The surface we are looking at belongs to MbtK, a lysine N-acyltransferase from Streptomycetaceae. It is formed by a helix rich in positive charge, a neighbouring stretch of mostly nonpolar strand residues, and the loops around them. An 89-residue minibinder covers it. Every structure here is computed, and so is every verdict on binding; nothing has been measured.

Here is the target: MRETPQGGIAGEATLLVPATEEHLPLLARWFADPEFVRGWGGRPLTREEVAAKYTGRRRPAVESLLVLQGADPVGYAQYVPAGPLEGGIDMVLLPRAQGRGLGPDAARALVRHLHTVLGWERVTVDPEACDHRAVRAWTKAGFRPVGPQGSQLLMESLE

And here is the starting binder: MDRRPIDPSRIQFVFYRGQAYSAILGILPDLSFELEDGESTVTVNGETYRARELPPEPDDDEEDELGARRFVLERDGEETELVVLYYRR

Co-folded model of the target and the binder:
Amino acid sequence: MRETPQGGIAGEATLLVPATEEHLPLLARWFADPEFVRGWGGRPLTREEVAAKYTGRRRPAVESLLVLQGADPVGYAQYVPAGPLEGGIDMVLLPRAQGRGLGPDAARALVRHLHTVLGWERVTVDPEACDHRAVRAWTKAGFRPVGPQGSQLLMESLE
Amino acid sequence: MDRRPIDPSRIQFVFYRGQAYSAILGILPDLSFELEDGESTVTVNGETYRARELPPEPDDDEEDELGARRFVLERDGEETELVVLYYRR
């Protein structure tokens, strides 16, 4: 069974669905907020930048997703192929959704999908190395450290 | 209920003075903890600090495999944070 499940990529408490142009008003509000962007990285973005980057226009080079709890959008995620059977992911939740196990739940579901449906043998993440909360969250999602890359810690999940 | 002893063999990550250490990637700093009723101390690579443990963060769940202990280390009027991530078993 190699097809994406109808209704998205399901975890125990979360659901990942494709981000689309329909979500632009929501995503633009999130990425304009410095607190949200602190979790993602970089600077607050304009609506036009968000439309270009996070609404699915870069598919298939970047697959953009929303993280839902029930029907409630609580975060953004993406995956990026980096070779035939490997690539990276990243995820950020709204502050109100943090600290409730939702990030690790969604990350595990995404990684399982990448391994089992897309056949990826290696999934990576690269949090800031000194961000102990991010490192702990990715470890809970099954990632293990590989090595430093500048200010970041490369971590991986293998098939 | 009292989580004061930290088993060194279970430490997976240490975050100290802007650096991150991992048991899998290499050498953890040499840590020792002297947890006393009056004053606690922590020694990191031979440097001894007065230590105050911070309360658990709101998302700290005793059922999680990976626990966290956080300390404010003080010496000579300067403070730094120590975070230790460890397997609970």

At the outset, the binder's F13, F15, A20, I24 and L25 lie across the more nonpolar part, while its E57, D60 and D64 form salt bridges with the helix. Every substitution is in the binder, and each variant is built on and compared with the current lead, our best design so far.

## Variant 1: position 25

We begin in a loop, with L to T at position 25, and predicted binding is far weaker. The leucine rests against the target's P145, V146 and G147; with threonine, the binder cannot be placed reliably. A shorter, more polar side chain probably covers that strand poorly.

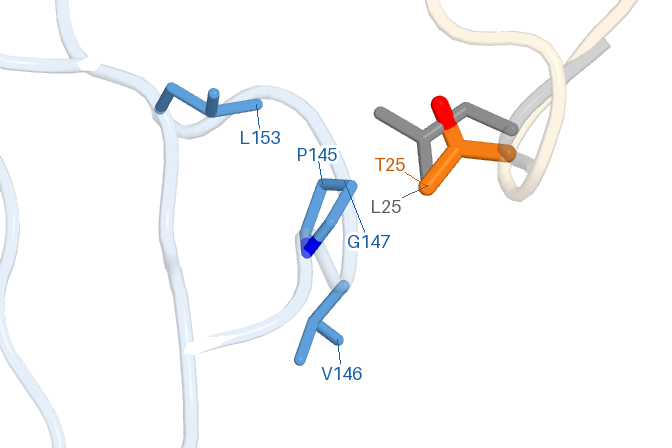
L to T at position 25, with the old side chain gray, the new one orange, and the target's P145, V146, G147 and L153 blue. Each close-up shows one of several predicted models, with close polar atoms joined by dashes; some don't hold up in repeat predictions, and the text doesn't count them.

## Variant 2: position 83

V to K at position 83, on strand 7, ranks far worse. Valine sits against the target's H132, whereas lysine leaves the binding arrangement uncertain. A long, positive side chain may be unwelcome beside an already positive helix.

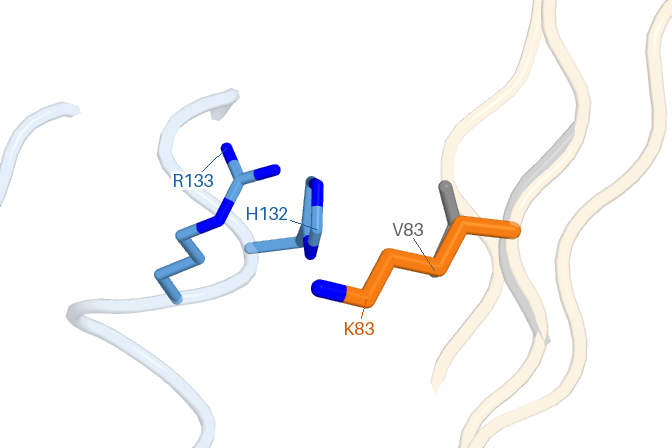
V to K at position 83, overlaid on the earlier pose, with target H132 and R133.

## Variant 3: position 25

With L to I at position 25, the modelled interaction gets weaker. Isoleucine touches the target's L153 instead of P145, V146 and G147, and binder L66 stops packing against target R136. These side chains are the same size, so shape seems to matter.

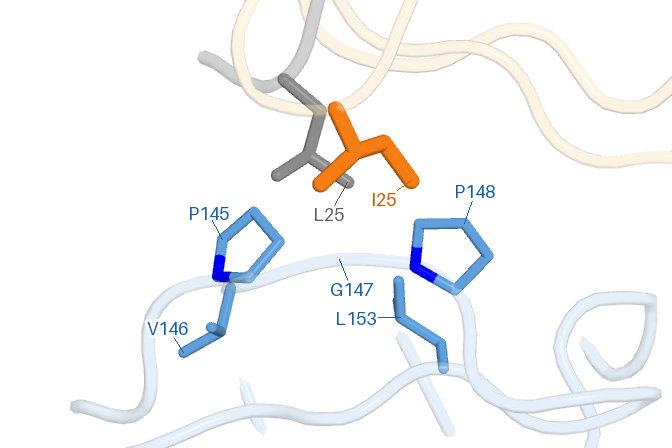
L to I at position 25, beside target P145, V146, G147, P148 and L153.

## Variant 4: position 67

G to L at position 67, on strand 6, ranks better and becomes the current lead. Either residue only grazes the target's R136. Elsewhere, binder R88 loses its like-charge approach to R136, and binder D64 stops packing against target K140. Reduced repulsion might help, but the contacts at 67 itself offer no explanation.

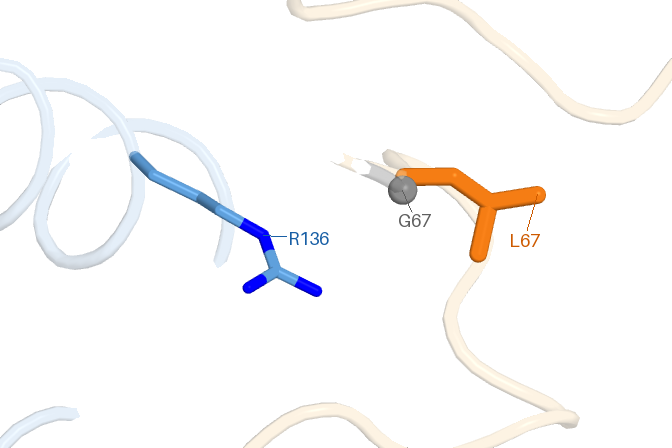
G to L at position 67, near target R136.

## Variant 5: position 15

On strand 1, F to M at position 15 is expected to reduce affinity. The ring spans the target's C130, H132 and V135, while methionine keeps only C130. Binder S22 also replaces F13 against target P145. A broad ring apparently fills this spot better than a slender chain.

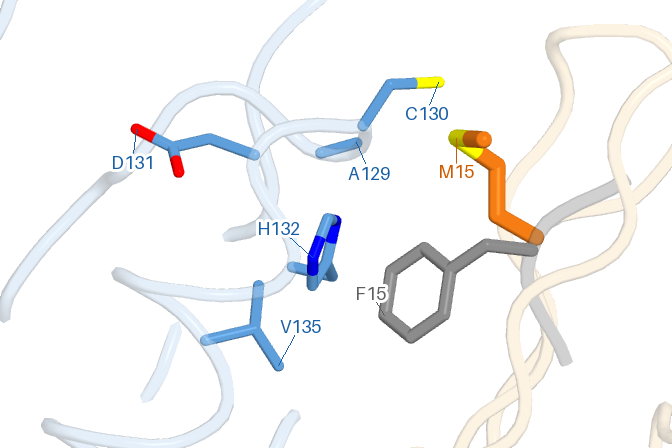
F to M at position 15, with target A129, C130, D131, H132 and V135.

## Variant 6: position 25

Now take L to Y at position 25: this is a far poorer predicted binder. Tyrosine meets the target's P148 and L153, abandoning leucine's patch, perhaps because the ring does not fit there. Binder D59 gains a salt bridge to target K140, but L66 loses its packing against target R136.

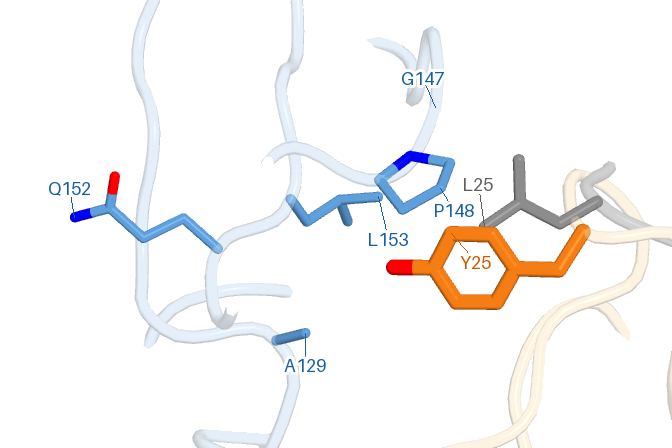
L to Y at position 25, old binder overlaid on the new pose, with target A129, G147, P148, Q152 and L153.

## Variant 7: positions 20 and 25

Together, A to L at position 20 and L to A at position 25 rank far worse. On strand 2, L20 keeps the target's A129 and adds L153, but A25 gives up P145, V146 and G147 and merely brushes P148. Earlier variants make us suspect position 25, though this pair alone cannot settle it.

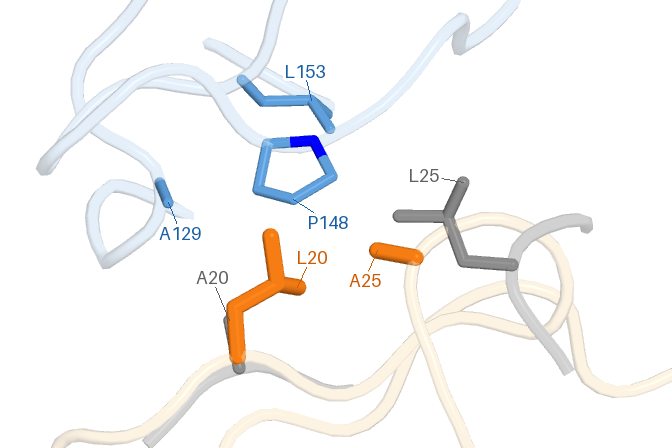
A to L at position 20 and L to A at position 25, old binder overlaid on the new pose, with target A129, P148 and L153.

## Variant 8: position 59

D to E at position 59 leaves predicted binding about the same, so we keep the current lead. Both versions of this loop residue lie against the target's G99. With the charge preserved, the extra length appears to matter little.

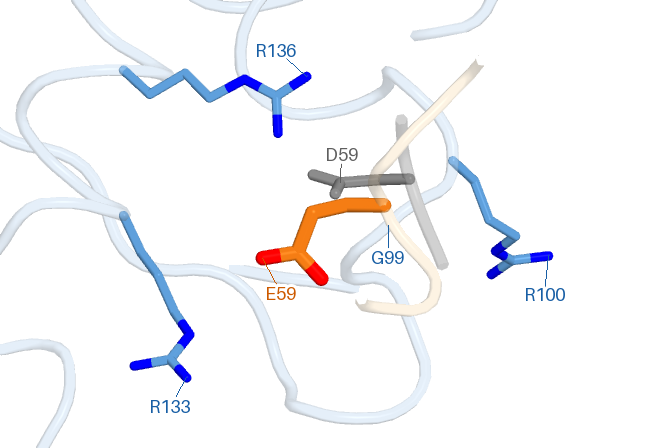
D to E at position 59, near target G99, R100, R133 and R136.

## Variant 9: positions 25 and 64

When L to H at position 25 accompanies D to H at position 64, the modelled interaction gets much weaker. No dependable arrangement emerges. We have removed both the leucine covering the target's strand and an acid paired with its R136 and K140. Histidine, polar and mostly neutral, is plausibly a poor replacement for either.

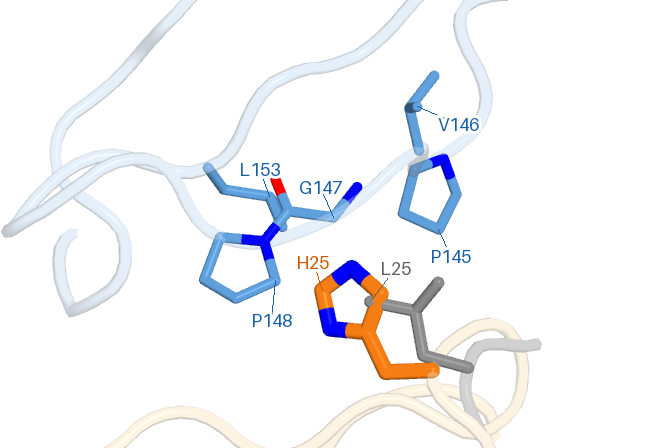
L to H at position 25, overlaid on the earlier pose, with target P145, V146, G147, P148 and L153.

## Variant 10: position 13

Back on strand 1, F to M at position 13 gives a poorer predicted binder. Methionine retains the ring's contacts with target V135 and P145, while binder S22 takes over from I24 against P145. That does not clearly explain the drop, although a rigid ring may fit more snugly.

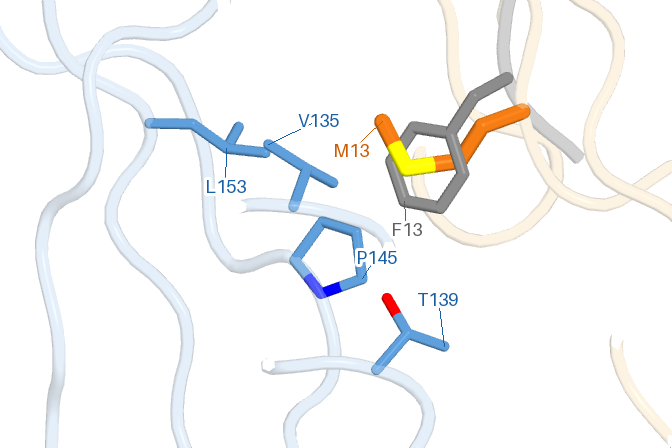
F to M at position 13, with target V135, T139, P145 and L153.

## Variant 11: position 25

L to V at position 25 is expected to reduce affinity sharply. Where leucine reaches the target's P145, V146 and G147, valine makes no consistent contact. It is nonpolar, but presumably too short.

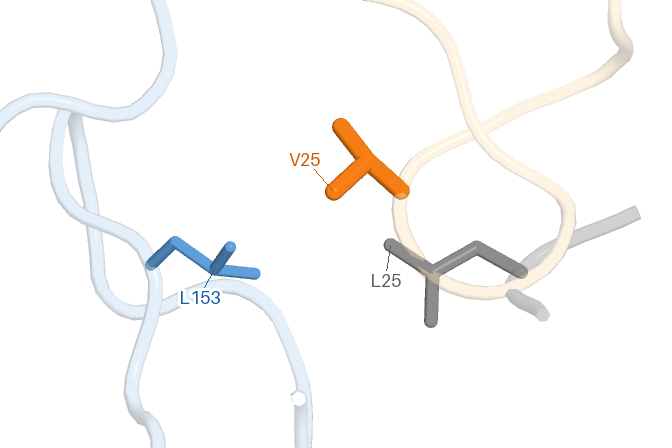
L to V at position 25, old binder overlaid on the new pose, with target L153.

## Variant 12: position 57

After E to F at position 57, in a loop, predicted binding is far weaker. Glutamate forms a salt bridge with the target's R133; with phenylalanine, the binder's placement becomes uncertain. Losing that charge pair is a likely cause, and the ring's bulk may contribute.

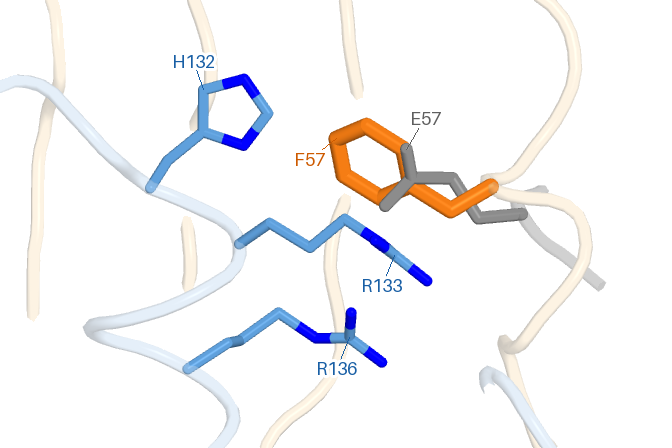
E to F at position 57, beside target H132, R133 and R136.

## Variant 13: position 20

With A to L at position 20 on its own, predicted binding is stronger, and it joins L67 in the current lead. Alanine touches only the target's A129, while leucine also reaches V135 and L153, probably burying more nonpolar surface. This points to A25 as the trouble in variant 7: a damaging substitution can hide a helpful partner.

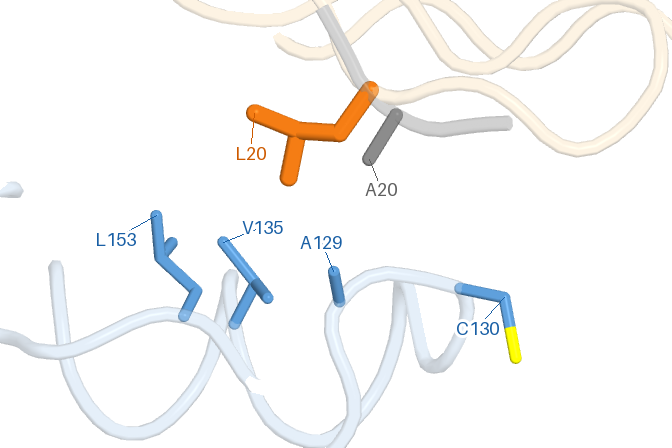
A to L at position 20, with target A129, C130, V135 and L153.

## Variant 14: position 57

E to D at position 57 ranks worse. In the current lead, glutamate hydrogen-bonds to the target's H132 and lies along R133 while pairing with its charge. The shorter aspartate keeps only the salt bridge, suggesting that reach counts as well as charge.

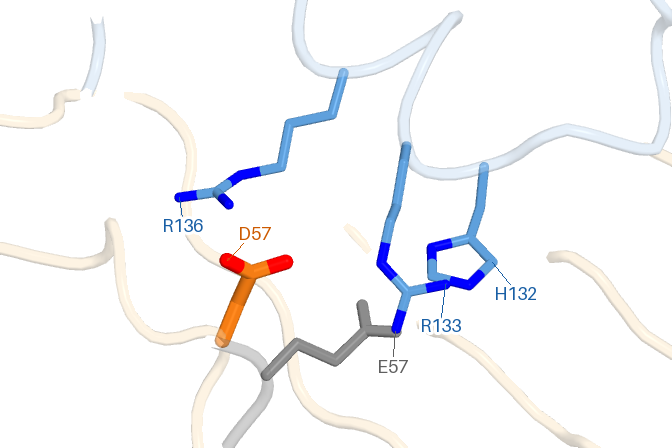
E to D at position 57, beside target H132, R133 and R136.

## Variant 15: positions 4 and 24

R to L at position 4 and I to E at position 24, both in loops, are together expected to enhance affinity, and we carry both forward. Position 4 has no lasting target contact either way. E24 preserves isoleucine's packing against the target's R144 and P145 and adds a salt bridge to R144. That is the likelier explanation, but neither substitution is tested alone.

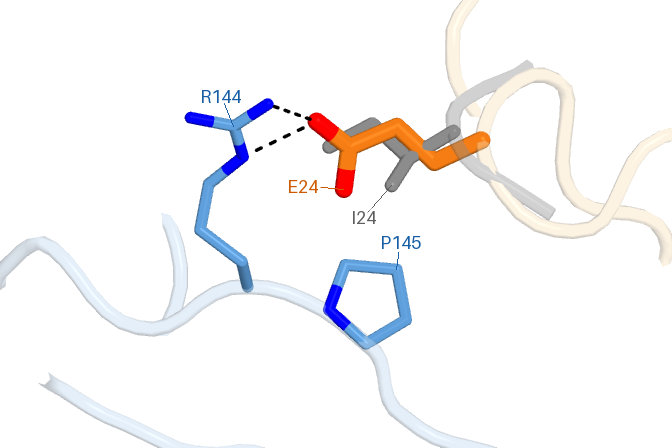
I to E at position 24, with target R144 and P145.

## Variant 16: positions 3 and 35

Combining R to E at position 3, in a loop, with L to Y at position 35, on strand 3, leaves the ranking essentially unchanged. Neither position steadily engages the target before or after, and the current lead stands.

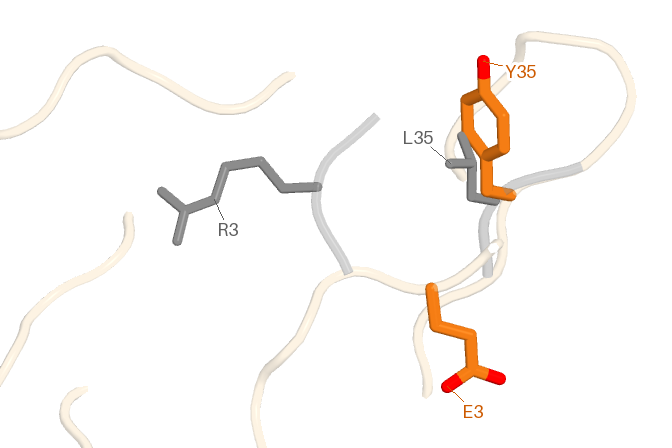
R to E at position 3 and L to Y at position 35, old binder overlaid on the new pose, with no target residue close enough to draw.

## Variant 17: positions 20 and 59

L to V at position 20 plus D to Q at position 59 ranks about the same, and neither is kept. Valine holds the target's A129 and L153 but loses V135. Glutamine gives up aspartate's backbone hydrogen bond to target G99 and salt bridges to R136 and K140. Binder L25 also slips off target G147, while F13 gains target T139 and F15 gains A129, which may offset the losses.

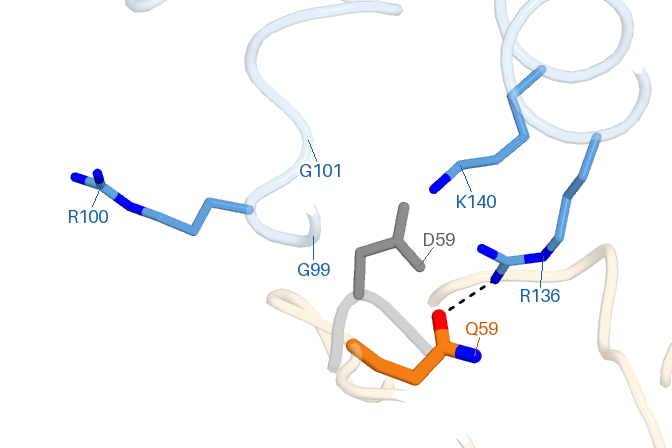
D to Q at position 59, near target G99, R100, G101, R136 and K140.

## Variant 18: positions 15 and 85

F to Y at position 15 with L to W at position 85, on strand 7, makes a much poorer predicted binder. F15 fits against the target's C130, H132 and V135, and L85 against R136, but the variant has no trustworthy placement. Either larger side chain might crowd the helix; we cannot tell which.

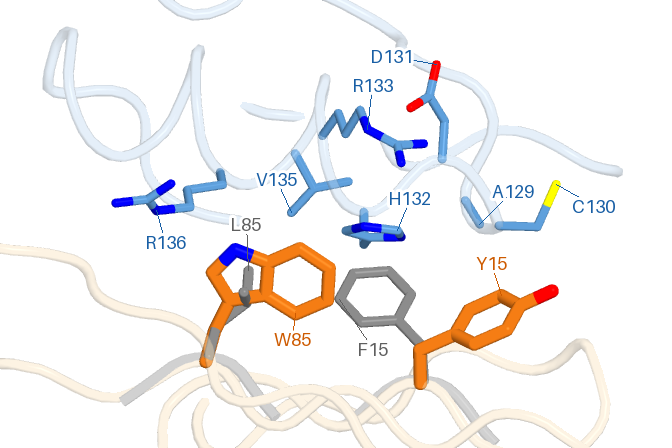
F to Y at position 15 and L to W at position 85, overlaid on the earlier pose, with target A129, C130, D131, H132, R133, V135 and R136.

## The design and its lessons

Our best design overall is variant 15, which carries L4, L20, E24 and L67. It ranks far better than the start, and its interface is predicted with confidence.

Here is its sequence: MDRLPIDPSRIQFVFYRGQLYSAELGILPDLSFELEDGESTVTVNGETYRARELPPEPDDDEEDELLARRFVLERDGEETELVVLYYRR

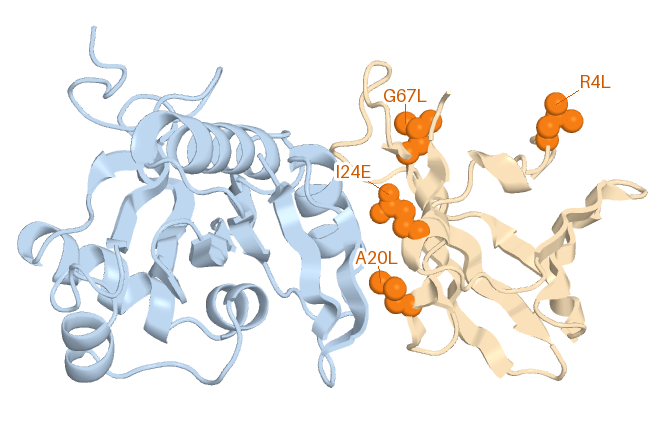
The final complex, with the target pale blue, the binder pale orange, and side chains that differ from the start as orange spheres.

So what does this target want? On the nonpolar side, the predictions favor leucine at binder position 25, against the target's P145, V146 and G147; every replacement tried ranks lower. They prefer phenylalanine to methionine at 13 and 15, around target V135, and leucine to alanine at 20. Leucine at 67 is favored too, for unclear reasons.

Opposite the positive charges, they favor acids: glutamate at 57 for the target's R133, and probably glutamate at 24 for R144. The binder's D59, D60 and D64 meet the target's R136 and K140 region, though the charge at 59 may be dispensable, and nonpolar L66, V83 and L85 rest on the same helix.

The predictions argue against reshaping L25, shortening or removing the acid at 57, putting lysine at 83, or enlarging 15 and 85 together.